# Changing a nanobody against ribosomal protein uL22

The target is the bacterial large ribosomal subunit protein uL22.

Target sequence: MAFAVARARYLRIAPRKLRLVADLIRGKTVEEARTMLAYSLKRGAPLLSKVLESAVANAEYVATERNERIDSEEMLVTWITVDEGPTLRRFRPQPRGRATRIRKRSSHVELWLGEAVEAEEGAGVKATR

Starting nanobody, numbered sequentially along the chain: DVQLVESGGGVVQPGGSLRLSCVASGYPVSRLYTGWYRQAPGKEREKVAHITTDGLTFYADSAKGRFTISRDESKNTVYLQMNSLRPEDTAAYYCRAILPEEMIRYWGQGTLVTVSS

Predicted starting complex, target first:
């Protein structure tokens, strides 16, 4: 069974905002996830697209190392998590001598790909790639 | 279990058209990632097209512009309309489904397409 993982740390986006986009692709095939992210206008979409492509490259690398064939586009996003990263505090000057505190949130992402297995059908079918 | 039965193959002249059908049983096609693969003698099985659960369609470069995948949920059937057929399209064509909730892949028995002058 082939699988692959990709991680991205310190993405400059709030975790709540990134989770909305992550939820769109959880359980989707790579090809569907690519399309959903490409057409999305959410700021998190290009970020997750890069993580997805890294996971695909990792899957293809592992398959080559194991002399296995995979259809990476049919792999599934089996797991994706968005964790809170460091929050940077900044001050923005305001008129009348007051400064406004601003927060620059960040996120860490972990994305897993998995491959569907052949159905168990009887003596004539083998689960091979 | 999902079962897939292909039909619609046959012999056709270059430039001709065929429509392949894949009737699914066991689950609604709207819950499956379904697609068409083909295998010419002595060659590896290759993807032709697929359609996602949400209805998005994807095509191999060799199929773009000539083939159209579609589905009819009322008949639980996936189609491959093949136009402008060429001799290199000669192959056994297989319907394939993935049930994403179980991560299980299913194959049909295949239907033969022969394109010859």
């Amino acid at each position: 069974m082939a699988f692959a993982v990709a991680r991205a740390r310190y993405l400059r986006i709030a975790p709540r905002k990134l989770r909305l986009v992550a939820d769109l692709i959880r359980g989707k095939t790579v090809e569907e996830a690519r399309t959903m992210l490409a057409y999305s206008l959410k700021r998190g979409a290009p970020l997750l697209s890069k993580v997805l492509e890294s996971a695909v490259a990792n899957a293809e690398y592992v398959a080559t190392e194991r002399n296995e064939r995979i259809d990476s586009e049919e792999m599934l996003v089996t797991w994706i998590t968005v964790d809170e990263g460091p929050t940077l505090r900044r001050f923005r000057p305001q008129p009348r001598g007051r400064a406004t505190r601003i927060r620059k949130r960040s996120s860490h992402v972990e994305l897993w790909l998995g491959e569907a297995v052949e159905a168990e059908e009887g003596a004539g079918v083998k689960a091979t790639r | 279990d999902v079962q897939l039965v292909e039909s619609g193959g046959g012999v056709v002249q270059p430039g001709g058209s065929l429509r392949l059908s894949c009737v699914a049983s066991g689950y609604p096609v709207s819950r499956l990632y379904t697609g068409w693969y083909r295998q010419a003698p002595g060659k590896e099985r290759e993807k032709v097209a697929h359609i996602t659960t949400d209805g998005l369609t994807f095509y191999a470069d060799s199929a773009k512009g000539r083939f159209t995948i579609s589905r009819d949920e009322s008949k639980n059937t996936v189609y491959l309309q093949m136009n402008s057929l060429r001799p290199e399209d000669t192959a056994a064509y297989y319907c394939r489904a993935i049930l994403p909730e179980e991560m299980i892949r299913y194959w049909g028995q295949g239907t033969l397409v022969t394109v010859s002058s």

Every structure and every effect on binding described here is a computational prediction, not a measurement.

## F58Y

F58Y, in the nanobody's CDR2, leaves the modelled interaction about as strong as before. Phe58 rests against the target's Glu31, whereas tyrosine lies against Thr35, farther along the same helix. Neighbouring CDR residues gain packing, but the framework loses its salt bridges to the target's Arg69 and Asp71. These shifts may cancel, and Phe58 stays.

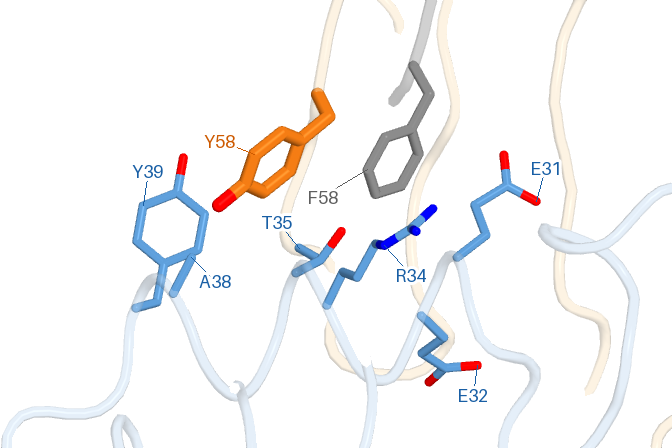
F58Y near the target's Glu31 and Thr35, with the old side chain gray, the new one orange and target residues blue. Each close-up shows one of several predicted models, with close polar atoms joined by dashes; the text follows the consensus of the predictions, so the two can differ.

## T52D

With T52D, also in CDR2, the modelled interaction gets weaker. Thr52 packs against the target's Glu32, and the aspartate variant cannot be placed on the target reliably. Setting one carboxylate beside another is a plausible cause. Threonine is retained.

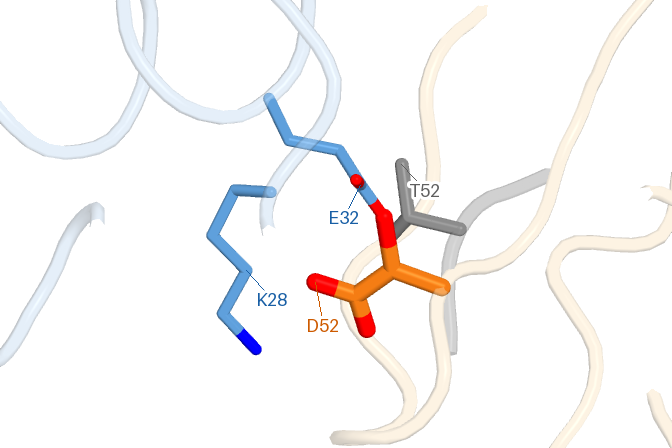
T52D with the target's Lys28 and Glu32.

## R105Q

R105Q, in CDR3, weakens the modelled interaction. Arg105 forms a salt bridge with the target's Glu118 and hydrogen-bonds to the backbone of Ala116, while its own backbone pairs with Val117 and Ala119. Glutamine is shorter and uncharged, but this variant has no dependable docked structure to show which difference matters. It is dropped.

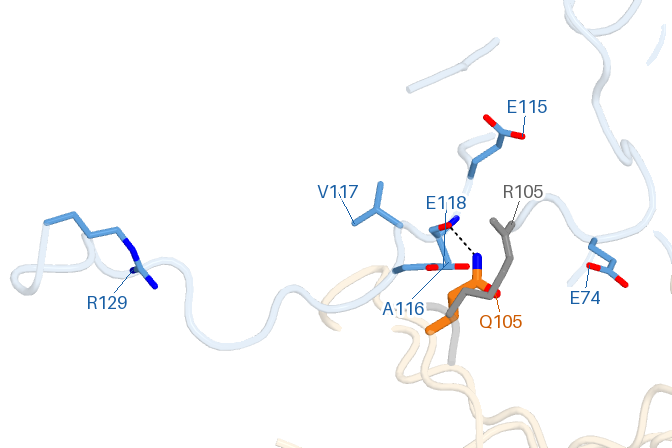
R105Q beside the target's stretch from Glu115 to Glu118.

## R105F

R105F makes the modelled interaction stronger. Phenylalanine gives up the salt bridge, and the nanobody's Trp107 loses its hydrogen bond to the target's Glu118. However, the backbone pairing survives, and the new residue packs along the target's Ala116, Val117 and Glu118. Positive charge is therefore dispensable here, and nonpolar packing seems to more than replace it. This becomes the best design so far.

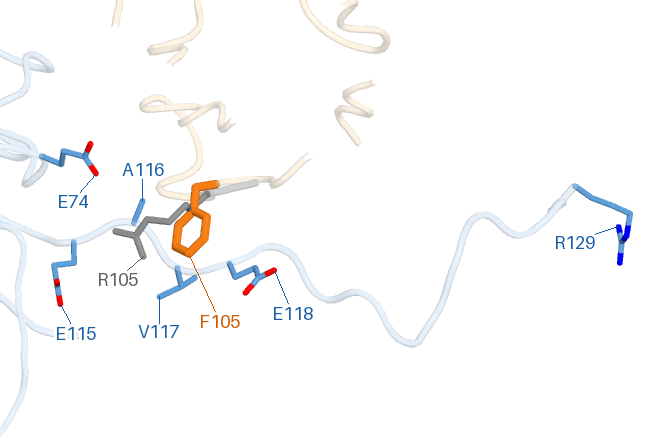
R105F alongside the target's Ala116, Val117 and Glu118.

## F105H

The modelled interaction becomes much weaker with F105H. Where phenylalanine lies along the target's Ala116 to Glu118, histidine gives no trustworthy complex. Its smaller, more polar ring may cover that stretch poorly, so Phe105 is kept.

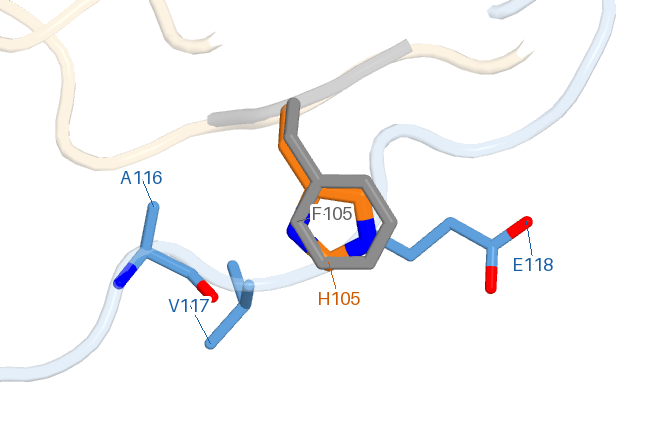
F105H with the target's Ala116, Val117 and Glu118.

## R96G

R96G, at the base of CDR3, greatly weakens the modelled interaction. Arg96 makes a salt bridge with the target's Glu74, and the glycine variant has no convincing position on the target. Glycine removes the charge and also frees the backbone, so either effect could be responsible. Arginine stays.

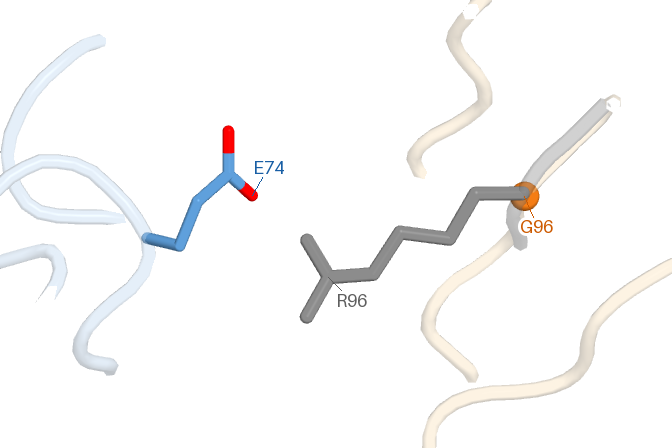
R96G and the target's Glu74.

## M103F

Changing CDR3 with M103F gives a weaker modelled interaction. Met103 spreads across the target's Leu76, Thr78, Gly114, Glu115 and Ala116. Phenylalanine keeps the backbone hydrogen bond to Val117 but packs only on Leu76 and Thr78, and the nanobody's Asp54 loses its salt bridge to the target's Lys28. A flexible chain probably follows this surface better than a rigid ring. Met103 is retained.

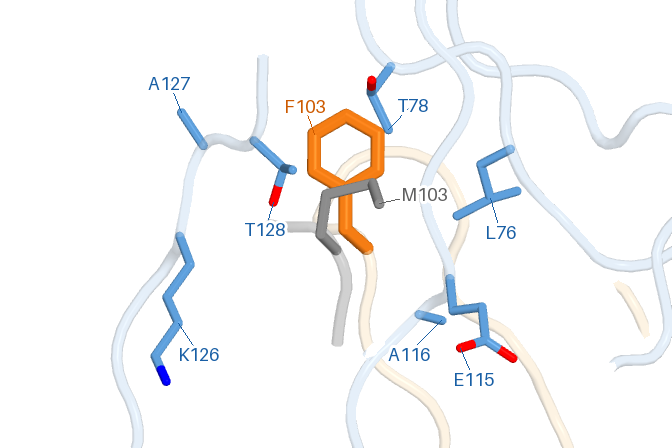
M103F among the target's Leu76, Thr78, Glu115 and Ala116.

## T52M

T52M also weakens the modelled interaction. Methionine packs against the target's Glu32 as threonine does. The nanobody even gains a hydrogen bond from Tyr33 to the backbone of the target's Gly27, and a salt bridge from Lys47 to the target's Glu31. The contacts do not explain the decline, and the change is discarded.

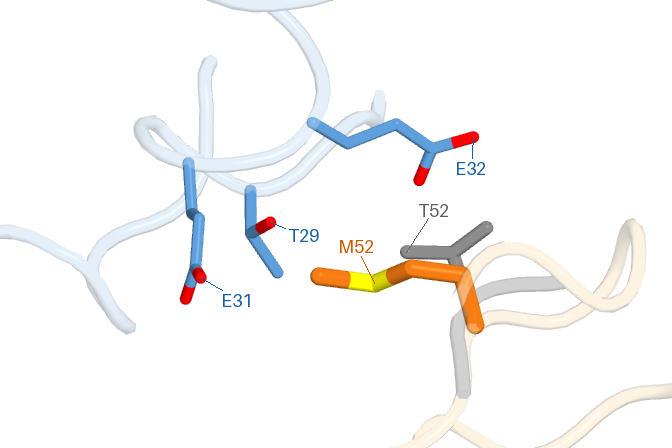
T52M near the target's Thr29, Glu31 and Glu32.

## R96Q

With R96Q, the modelled interaction is far weaker. Glutamine cannot reproduce arginine's salt bridge to the target's Glu74, and again no reliable complex emerges. Since it does not loosen the backbone as glycine does, the two variants together point to arginine's charge and reach. Arg96 remains.

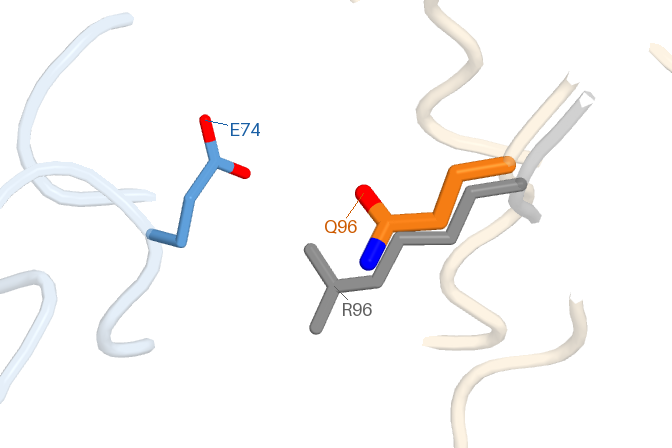
R96Q and the target's Glu74.

## F105W

F105W sharply weakens the modelled interaction. Phenylalanine's packing and backbone pairing along the target's Ala116 to Ala119 give way to an uncertain placement of the nanobody. Tryptophan may be too bulky. Taken with histidine, this suggests that the site is particular about ring size and polarity, and Phe105 stays.

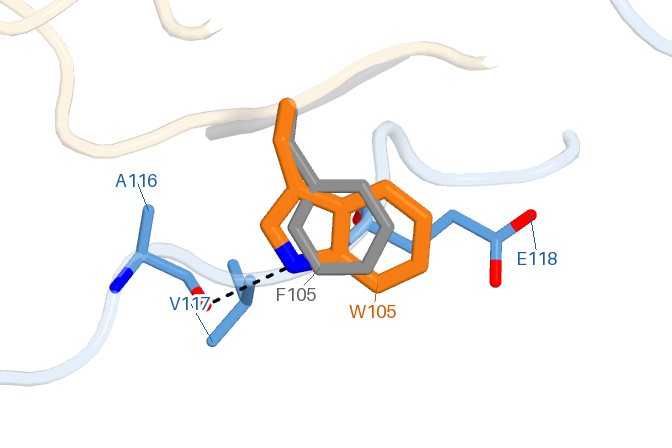
F105W with the target's Ala116, Val117 and Glu118.

## T52I

The modelled interaction weakens with T52I. Isoleucine still touches the target's Glu32, but the nanobody's Asp54 loses its salt bridge to the target's Lys28. In CDR3, Pro100 and Met103 lose packing on the target's Leu76 and Glu115, respectively. Like methionine, isoleucine is larger than threonine and may disturb how the nanobody sits. It is not carried forward.

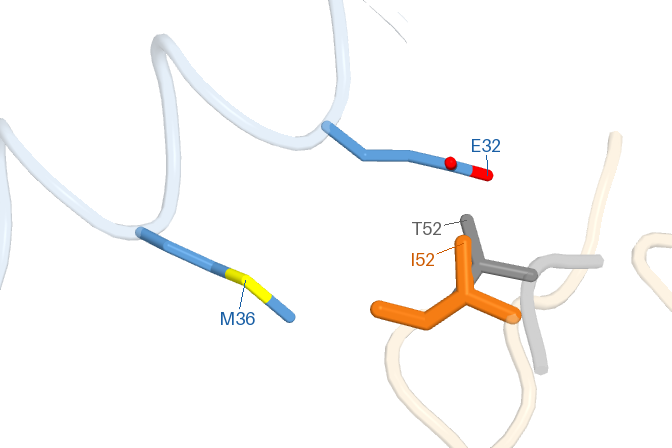
T52I near the target's Glu32 and Met36.

## D54S

D54S, in CDR2, strengthens the modelled interaction. Asp54 has a salt bridge with the target's Lys28, but it also sits close to the negatively charged Glu32. Serine gives up the bridge and hydrogen-bonds to Glu32 instead. Turning a repulsion into a hydrogen bond appears to be worth more than the lost ion pair. Ser54 joins Phe105 in the best design so far.

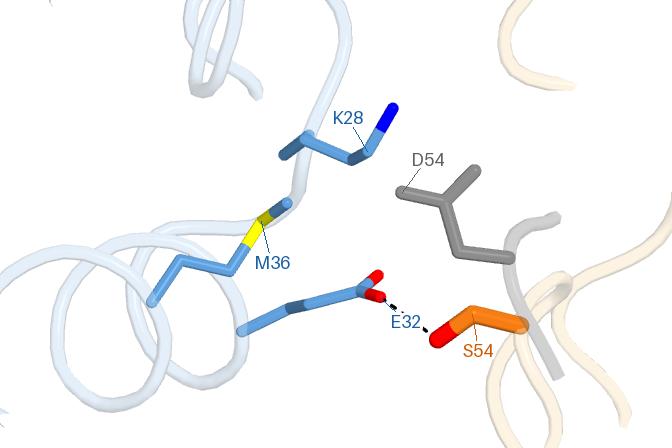
D54S with the target's Lys28, Glu32 and Met36.

## H50R

H50R, at the start of CDR2, yields a stronger modelled interaction. His50 hydrogen-bonds to the target's Glu31. Arginine reaches farther, forming salt bridges with Glu31, Asp71, Glu73 and Glu74 and packing against Glu74, while the nanobody's Lys47 loses its bridges to Asp71 and Glu74. A long side chain with a broad, positively charged tip seems well matched to this acidic cluster. Arg50 is added to the best design so far.

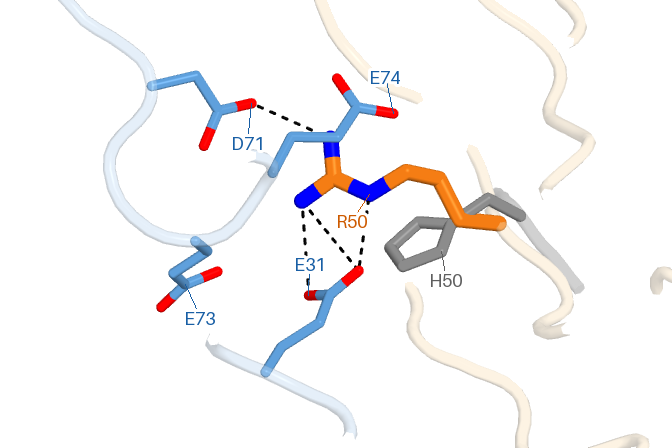
H50R among the target's Glu31, Asp71, Glu73 and Glu74.

## L56M

L56M, in CDR2, makes no real difference to the modelled interaction. Methionine keeps leucine's packing on the target's Thr35 and extends to Glu32, which the nanobody's Phe58 now touches too. Either nonpolar chain seems adequate on this helix, and Leu56 stays.

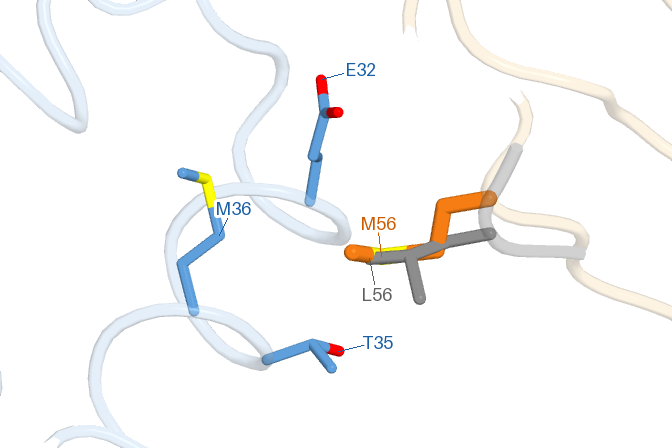
L56M beside the target's Glu32, Thr35 and Met36.

## Y33R

In CDR1, Y33R makes the modelled interaction weaker. Tyr33 packs on the target's Thr29 and Glu32 and by now also hydrogen-bonds to Glu32. Arginine still touches Thr29, and it gains a salt bridge to Glu32 and a hydrogen bond to the backbone of Gly27, but it lies against the positively charged Lys28. That repulsion, perhaps with the loss of the ring, may outweigh the gains. Tyrosine is kept.

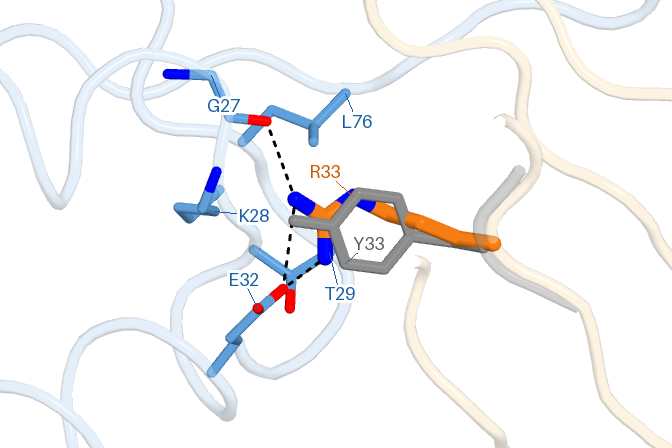
Y33R with the target's Gly27, Lys28, Thr29 and Glu32.

## L56S

A weaker modelled interaction follows from L56S. Leucine packs against the target's Thr35, whereas serine makes no lasting contact with the target. Given that methionine is tolerated, the position probably needs enough nonpolar length to reach the helix. Leu56 is retained.

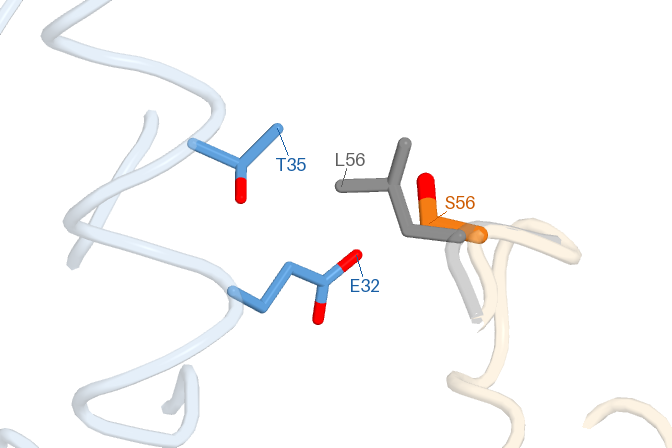
L56S near the target's Glu32 and Thr35.

## T52A

T52A leaves the modelled interaction essentially unchanged. Alanine keeps the packing on the target's Glu32 but lacks the hydrogen bond that Thr52 makes to it in the best design so far. The nanobody's Tyr33 shifts from the target's Glu32 to Glu31, and its Lys47 replaces Arg50 as the partner of the target's Asp71. Being small and neutral seems to matter more at position 52 than having a hydroxyl. Threonine stays.

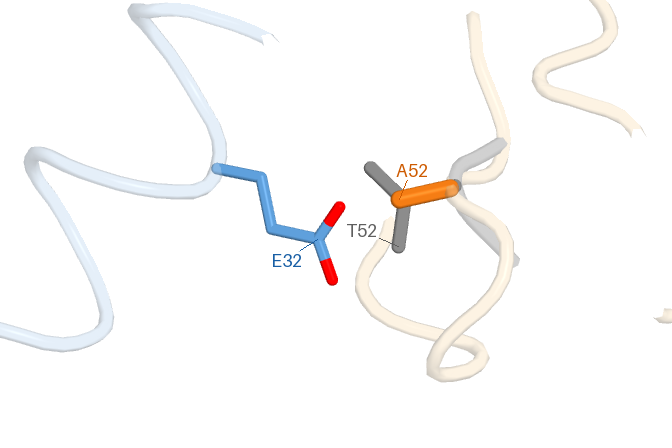
T52A and the target's Glu32.

## The final design

The best design overall combines R105F, D54S and H50R. Its modelled interaction is much stronger than that of the starting nanobody, and its interface is predicted with confidence.

Final sequence: DVQLVESGGGVVQPGGSLRLSCVASGYPVSRLYTGWYRQAPGKEREKVARITTSGLTFYADSAKGRFTISRDESKNTVYLQMNSLRPEDTAAYYCRAILPEEMIFYWGQGTLVTVSS

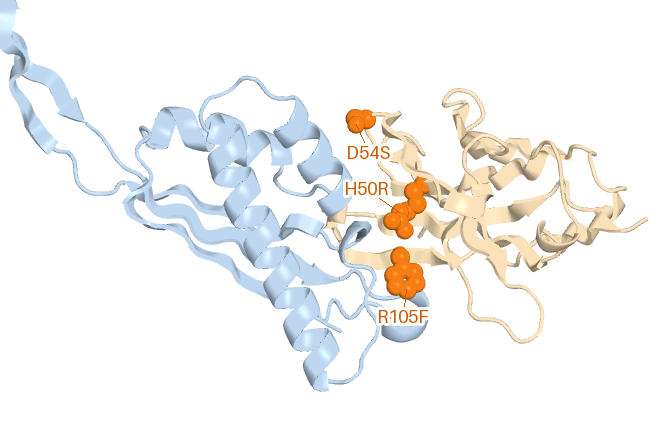
The whole final complex, with the target pale blue, the nanobody pale orange and the side chains that differ from the start as orange spheres.

## What this target wants from a binder

The predictions favor long, positively charged side chains facing the target's acidic cluster of Glu31, Asp71, Glu73 and Glu74. The nanobody's Arg50 spans the cluster and Arg96 pairs with Glu74, where glycine and glutamine are both very poor substitutes. The framework adds polar contacts from Tyr37, Glu44 and Lys47, though none is changed to test its contribution.

Around the target's Glu32, the predictions favor neutral residues: Tyr33, a small threonine or alanine at 52, and serine at 54. Aspartate at 52 or 54 and larger side chains at 52 are best avoided. So is arginine at 33, where the target's Lys28 is close. Along the same helix, position 56 prefers leucine or methionine to serine, and 58 accepts phenylalanine or tyrosine.

In CDR3, the predictions favor backbone pairing with the target's Val117 and Ala119, supported by nonpolar side chains that fit closely. Flexible Met103 covers the patch around the target's Leu76 and Thr78 better than phenylalanine does. Phe105 lies along the target's Ala116 to Glu118 and outperforms arginine despite giving up a salt bridge, while glutamine, histidine and tryptophan are all to be avoided there.